Researcher: A threonine on a target loop, with two binder helices gathered around it, marks this site. The target is a bacterial ubiquitin-like domain-containing protein, and its partner is a 94-residue minibinder.

The target sequence is: MRVVSVEIEDVTGAKRQRADIPDDIPLKRVLTALVTKMKLPAVSPSGSPLNYQLHHKASGRSLSESDTLSNAGIRDGAVLKIHPVVVAG

The starting binder is: SNGLLSVDEVHQLFHLLYAAFQKYLKSKGVSQREINRALEEFERAAKKIVKLYKKIRKKPSQRDKRAFARDVARFLRFLGREMRAADAVAAANQ

Co-folded model of the target and the binder:
Amino acid sequence: MRVVSVEIEDVTGAKRQRADIPDDIPLKRVLTALVTKMKLPAVSPSGSPLNYQLHHKASGRSLSESDTLSNAGIRDGAVLKIHPVVVAG
Amino acid sequence: SNGLLSVDEVHQLFHLLYAAFQKYLKSKGVSQREINRALEEFERAAKKIVKLYKKIRKKPSQRDKRAFARDVARFLRFLGREMRAADAVAAANQ
Repeated sequence: MRVVSVEIEDVTGAKRQRADIPDDIPLKRVLTALVTKMKLPAVSPSGSPLNYQLHHKASGRSLSESDTLSNAGIRDGAVLKIHPVVVAG
Repeated sequence: SNGLLSVDEVHQLFHLLYAAFQKYLKSKGVSQREINRALEEFERAAKKIVKLYKKIRKKPSQRDKRAFARDVARFLRFLGREMRAADAVAAANQ
């Protein structure tokens, strides 16, 4: 199993979290763990789950939650941004 | 607590506000490109405000409190402008 060292940045820039992430697990699982570790809200004020997305800061590319870091080509030292997303109704 | 939000609570509030602001713009038919531009500006403003809040919580100073109030006011005016522009988009699409 290979681990990729990344830096996770939130929407405020106030939380910059270094994370060592297995590169072969789905990003959905990674996002669930990051939301807890970084103390991000899991639900909206309306009670619905709050969804998050990662994007690669240098390229601006959004990463699919069904991908892995390996499949997305994310390498050691990458900076990823975590932010809430709204799914259109 | 002492009646002030913790840094973590302020941090979480900005994530909730980010999501709500995004939802508002989408609901008004604002293009994704314009939503992305507005969210980038949101992030820059949030970063300044949270940094100042952390500093004030550590060591209060009137200079930092005035800067914080200014940055919050500027942020609220930014939100107001974007929401009014979004309302105009929605009205034009009727």

Modeller: Every structure and outcome here is a computational estimate, and none has been measured. Binder helix 1 runs past target K15, K39, P41 and P84, while helix 2 meets K81 and the loop carrying that threonine, T12. Each design is compared with the template, meaning the best design so far.

Researcher: How does D8→Y/A46→G compare with the starting template in affinity?

Modeller: Binder D8 forms salt bridges with target K15 and K39, and A46 rests against target T12. Predicted affinity falls far short of the template's. No reliable binding position emerges, so the new contacts are unknown. Losing the charge and loosening helix 2 with glycine could both contribute.

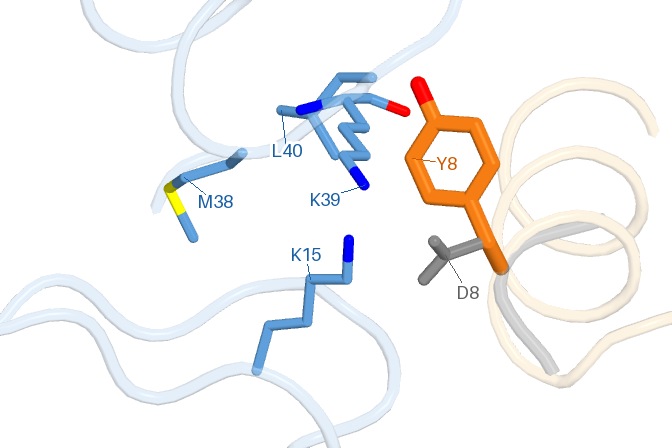
D8→Y laid onto the template's pose near target K15 and K39, with the old side chain gray, the new one orange and target residues blue. Only one of the repeated predictions is pictured each time, with dashes for its possible hydrogen bonds; the discussion ignores those that don't recur across predictions.

Researcher: How does H15→N/F21→L alter recognition of the target?

Modeller: Binder H15 touches target D10, V11, L40, P41 and P84, while F21 has no lasting contact. Predicted recognition improves, and this becomes the template. N15 hydrogen-bonds to target D10 and keeps P41, and L21 stays off the interface. A smaller polar group may fit better here, though neither mutation is isolated.

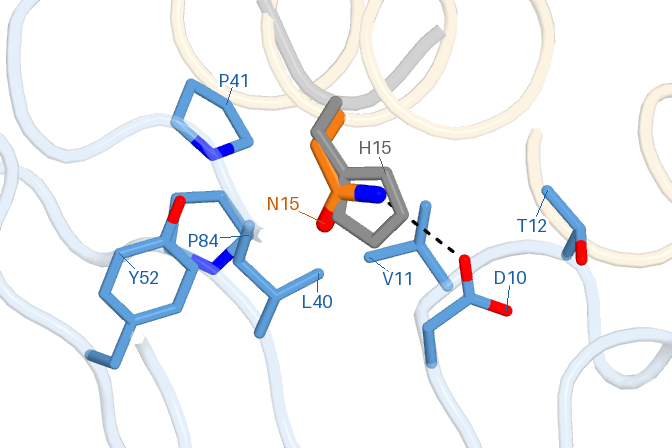
H15→N among target D10, V11, L40, P41 and P84.

Researcher: Is H11→Y/L16→W better, worse or a tie?

Modeller: Binder H11 hydrogen-bonds to target D10 and T12 and lies against T12, A14 and K15. L16 touches target P41. The prediction is better, and both mutations are kept. Y11 bonds to the target's A14 backbone, while W16 spans P41 and P45 and bonds to the V43 backbone. Both larger rings plausibly help by covering surface while offering a hydrogen bond.

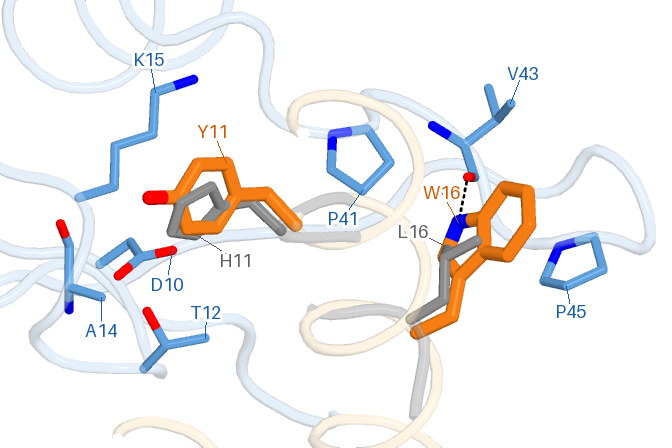
H11→Y/L16→W with target A14, K15, P41, V43 and P45.

Researcher: Does D8→E/A19→V make a stronger binder, a weaker one, or no change?

Modeller: Binder D8 pairs with target K15 and K39, and A19 sits against target P84. A weaker binder is predicted. E8 keeps only the K15 bridge, V19 adds target V86, and Y11 loses its backbone bond. The longer acid may miss K39, or valine may crowd a close approach.

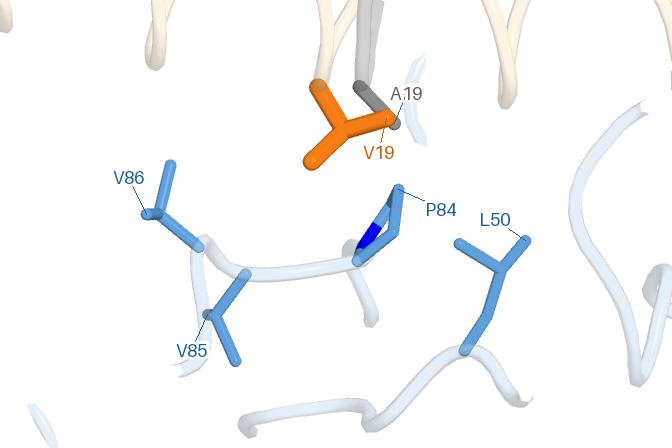
A19→V beside target P84, V85 and V86.

Researcher: Would Y11→H/A88→E be a step backward?

Modeller: Binder Y11 lies along target A14 and K15, while A88, in helix 3, has no regular partner. Yes, predicted binding worsens. H11 regains a bond to target D10 and contact with T12. Losing tyrosine seems the likelier cause, since E88 also stays off the interface.

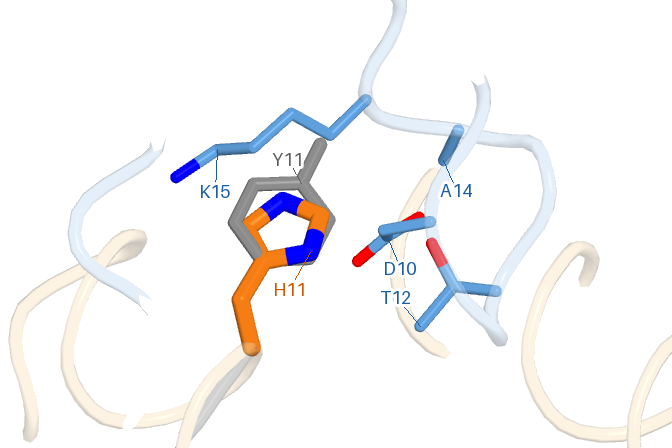
Y11→H near target D10, T12, A14 and K15.

Researcher: How does the affinity of D8→A compare with the template's?

Modeller: Binder D8 bridges the target lysines K15 and K39. The design is predicted to fall far short. Alanine makes no consistent contact, and because this mutation comes alone, it points to the acid's charge pairing as an anchor.

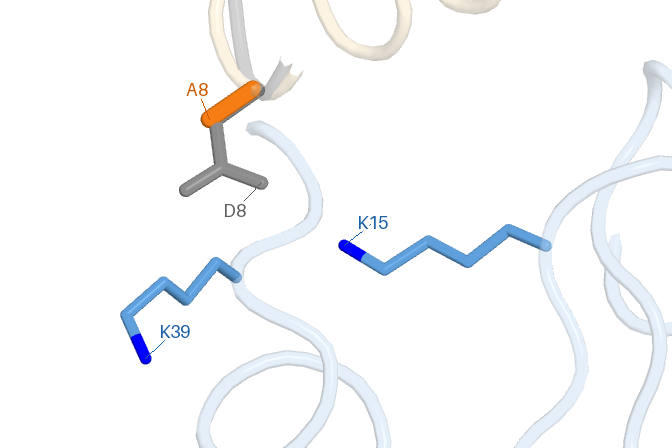
D8→A opposite target K15 and K39.

Researcher: What does Y11→Q/K51→I do to recognition?

Modeller: Binder Y11 touches target A14 and K15, and K51 holds no lasting contact. Modelled recognition worsens greatly. Q11 hydrogen-bonds to target D10 and K15, while I51 finds no partner. Together with the histidine result, this suggests that polar bonds cannot replace tyrosine's broad ring, although isoleucine may share the blame.

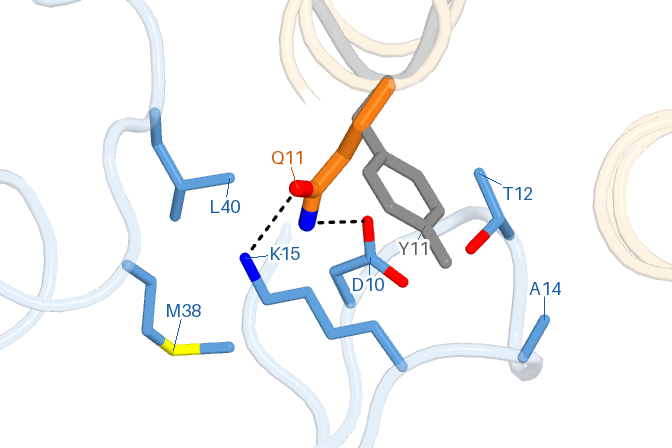
Y11→Q among target D10, T12, A14 and K15.

Researcher: Tag N15→Q/K51→L as better, worse or a tie.

Modeller: In this template, binder N15 touches target V11 and P41, and K51 is unengaged. A tie is predicted, so the template stays. Q15 bonds to target D10 and meets L40 and P41, while L51 reaches target A14. Either these contacts add little or the mutations offset each other.

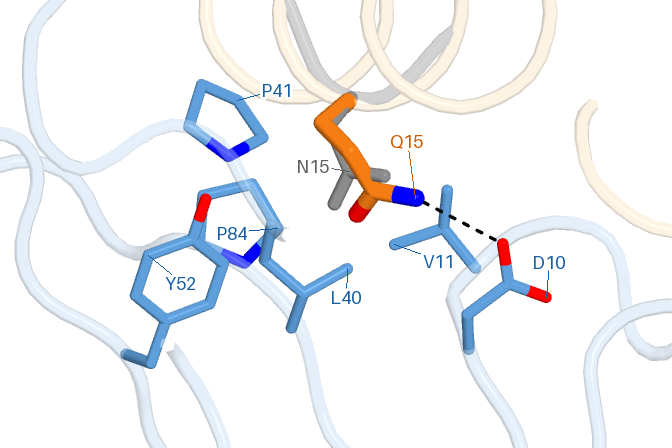
N15→Q near target D10, V11, L40 and P41.

Researcher: Where does F14→L/E43→Q belong: stronger, weaker or unchanged?

Modeller: Binder F14 leans on target T12, and E43 forms a salt bridge with target K81. The prediction is a much weaker binder. L14 still touches T12, and Q43 hydrogen-bonds to K81 and the target's V11 backbone. Neutral bonds may be a poor substitute for the charge pair, and losing the ring could also cost.

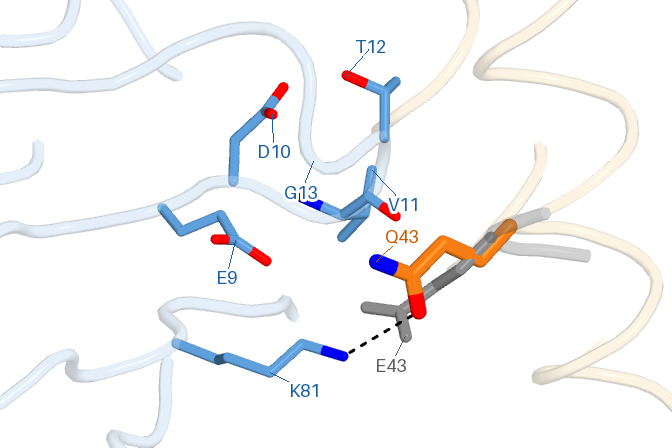
E43→Q beside target V11, T12 and K81.

Researcher: Would K26→I/V50→Y set the binder back?

Modeller: Binder K26 touches target V86, and V50 lies against target T12 and A14. Yes, computed binding worsens sharply. I26 lets go of the target. Y50 keeps valine's partners, but Y11 loses target A14 and D8 loses target K15. The bulky ring may disturb the fit around the loop, though its effect cannot be separated from that of I26.

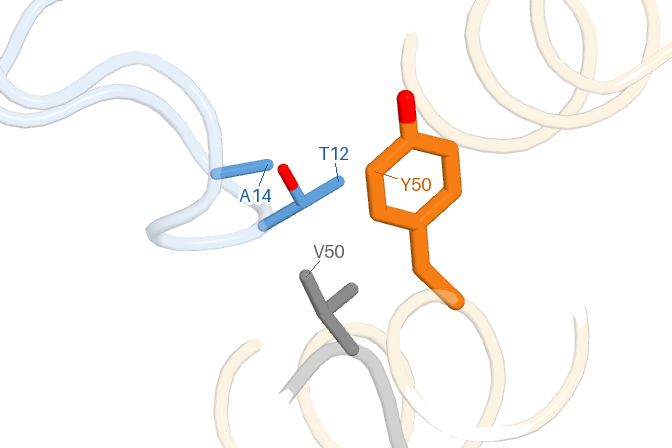
V50→Y next to target T12 and A14.

Researcher: How does E43→K/V50→N measure up to the template in affinity?

Modeller: Binder E43 pairs with target K81, and V50 covers target T12 and A14. Expected affinity falls far short, and the binder cannot be placed with confidence. A lysine facing K81 probably turns attraction into repulsion, while asparagine removes a nonpolar surface.

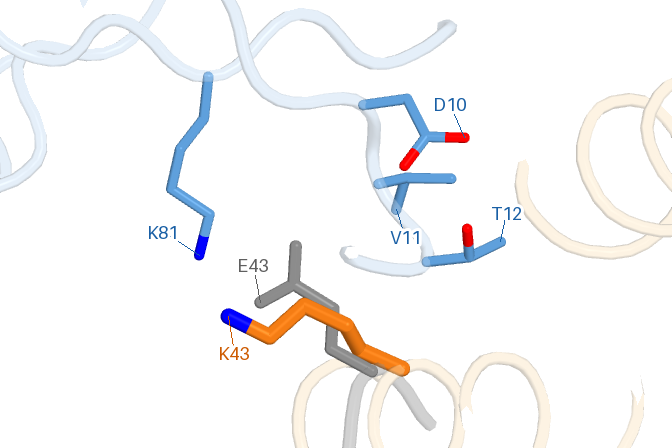
E43→K with target V11, T12 and K81.

Researcher: How does K51→L alone alter recognition?

Modeller: Binder K51 has no settled target partner. Predicted recognition improves, and L51 joins the template. It rests on target A14, as binder K47 now does too, probably extending nonpolar cover over the loop. Y11 loses its backbone bond, so that bond appears dispensable. The earlier tie now suggests that Q15 cancels leucine's benefit.

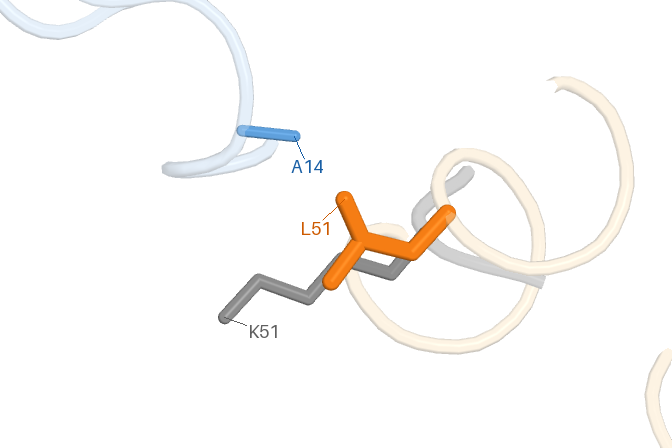
K51→L beside target A14.

Researcher: Better, worse or a tie for F14→Y/E43→D?

Modeller: Binder F14 touches target T12. E43 bridges to target K81, touches T12 and G13, and lies near the like-charged E9. The prediction is far worse, with no dependable arrangement of the complex. Aspartate may be too short for the bridge, or the added hydroxyl may not fit beside T12.

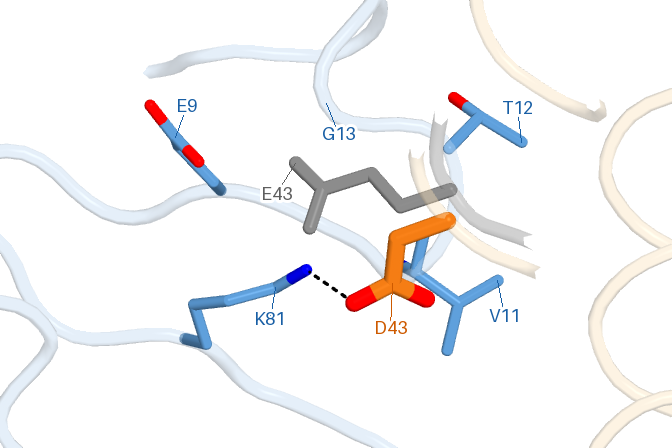
E43→D with target E9, T12, G13 and K81.

Researcher: Sort K54→E/E82→Q as stronger, weaker or no change.

Modeller: Neither binder residue, K54 in helix 2 or E82 in helix 3, regularly meets the target. A stronger binder is predicted, and both mutations carry forward. The replacements also stay off the interface, while Y11 gains target D10 and T12 and V50 loses target A14. These contacts do not clearly explain the gain.

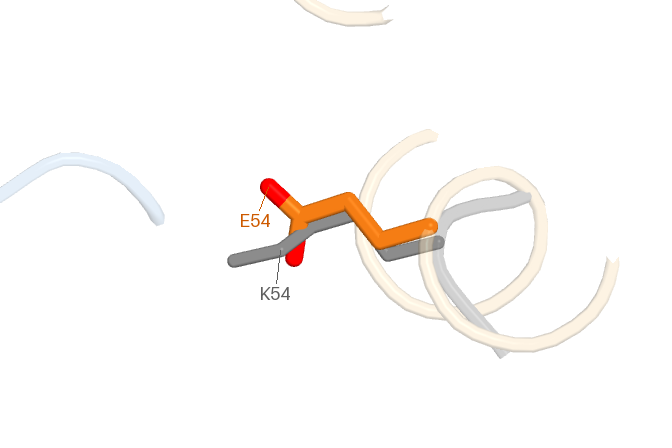
K54→E, with no target residue close enough to draw.

Researcher: Is Y18→L a step backward?

Modeller: Binder Y18 spans target V11, H83 and P84. Yes, modelled binding worsens. Leucine keeps V11 and P84 but misses H83, and binder Q22 loses its hold on target V86. The aromatic ring probably supplies the reach this patch needs.

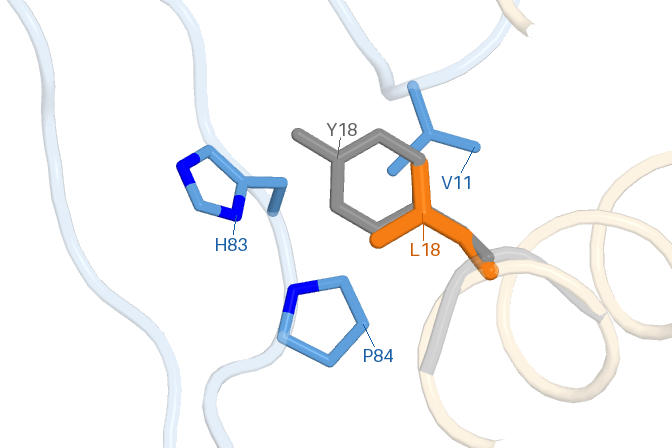
Y18→L facing target V11, H83 and P84.

Researcher: Where does W16→R stand against the template in affinity?

Modeller: Binder W16 covers target P41 and P45 and bonds to the V43 backbone. Predicted affinity falls far below the template's. Arginine keeps those same contacts, although binder Q22 loses its backbone bonds. The prolines likely favor a broad aromatic face over a flexible charged chain.

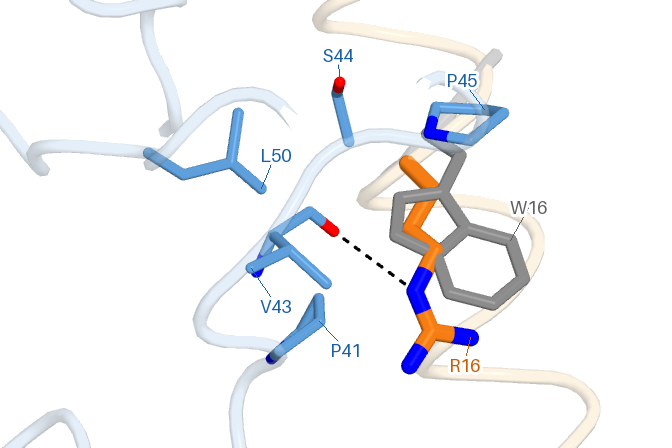
W16→R alongside target P41, V43 and P45.

Researcher: How does recognition respond to K23→E?

Modeller: Binder K23 lies against target V86. Computed recognition becomes much worse. E23 keeps V86 and adds a hydrogen bond to target S46, but W16 loses its bond to target V43 and V50 leaves target T12. The charge reversal may shift how the binder sits, since the local contacts alone do not explain the drop.

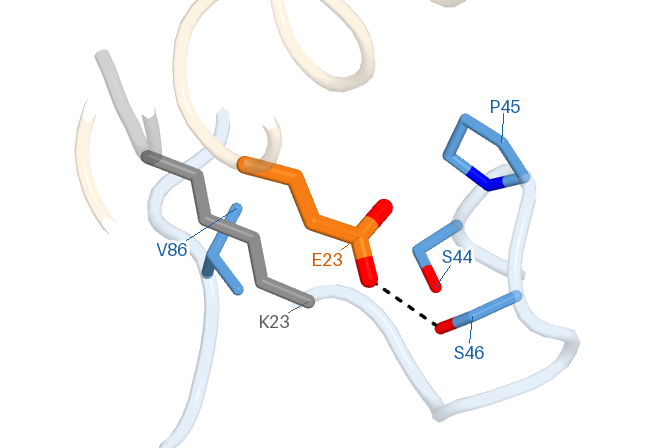
K23→E near target P45, S46 and V86.

Researcher: Which label fits Q22→Y/V50→W: better, worse or tie?

Modeller: Binder Q22 hydrogen-bonds to the target backbone at P84 and V86, and V50 touches target T12. Far worse is the prediction. Y22 makes no lasting contact, W50 moves onto target A14 and K15, and Y11 loses A14. Both the lost backbone bonds and crowding at the loop are plausible causes.

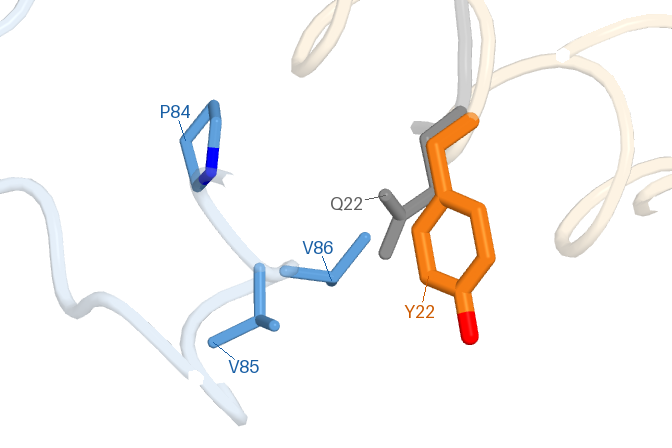
Q22→Y by target P84, V85 and V86.

Researcher: Which design is the best overall?

Modeller: It carries H11→Y/H15→N/L16→W/F21→L/K51→L/K54→E/E82→Q. It is predicted to bind far better than the start, with a confidently modelled interface.

Its sequence is: SNGLLSVDEVYQLFNWLYAALQKYLKSKGVSQREINRALEEFERAAKKIVLLYEKIRKKPSQRDKRAFARDVARFLRFLGRQMRAADAVAAANQ

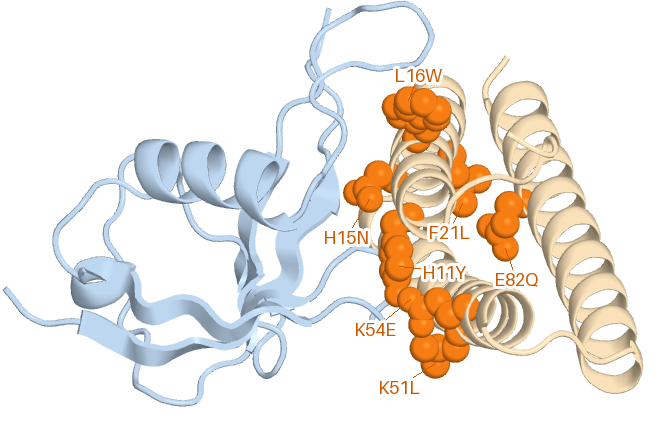
The whole final complex, with the target pale blue, the binder pale orange and side chains that differ from the start as orange spheres.

Researcher: What does this target want from a binder?

Modeller: The predictions favor acids facing its lysines, with binder D8 at target K39 and E43 at target K81. They also favor aromatic rings along helix 1: Y11 and F14 on the target's T12 loop, W16 across P41 and P45, and Y18 against V11, H83 and P84. A compact N15 fits among these rings, Q22 offers an amide to the target backbone, and K23 lies on target V86. On helix 2, modest nonpolar side chains, A46, V50 and L51, suit the loop around target T12 and A14.

The clearest predicted penalties come from removing the acid at binder position 8, replacing the rings at 16 or 18, and reversing the charge at 23. Paired mutations argue, less directly, against changing either acid's length, neutralizing or reversing E43, replacing Y11 or Q22, and putting a bulky ring at 50. An extra hydrogen bond is no guarantee, as several designs gain one and are still predicted to bind less well.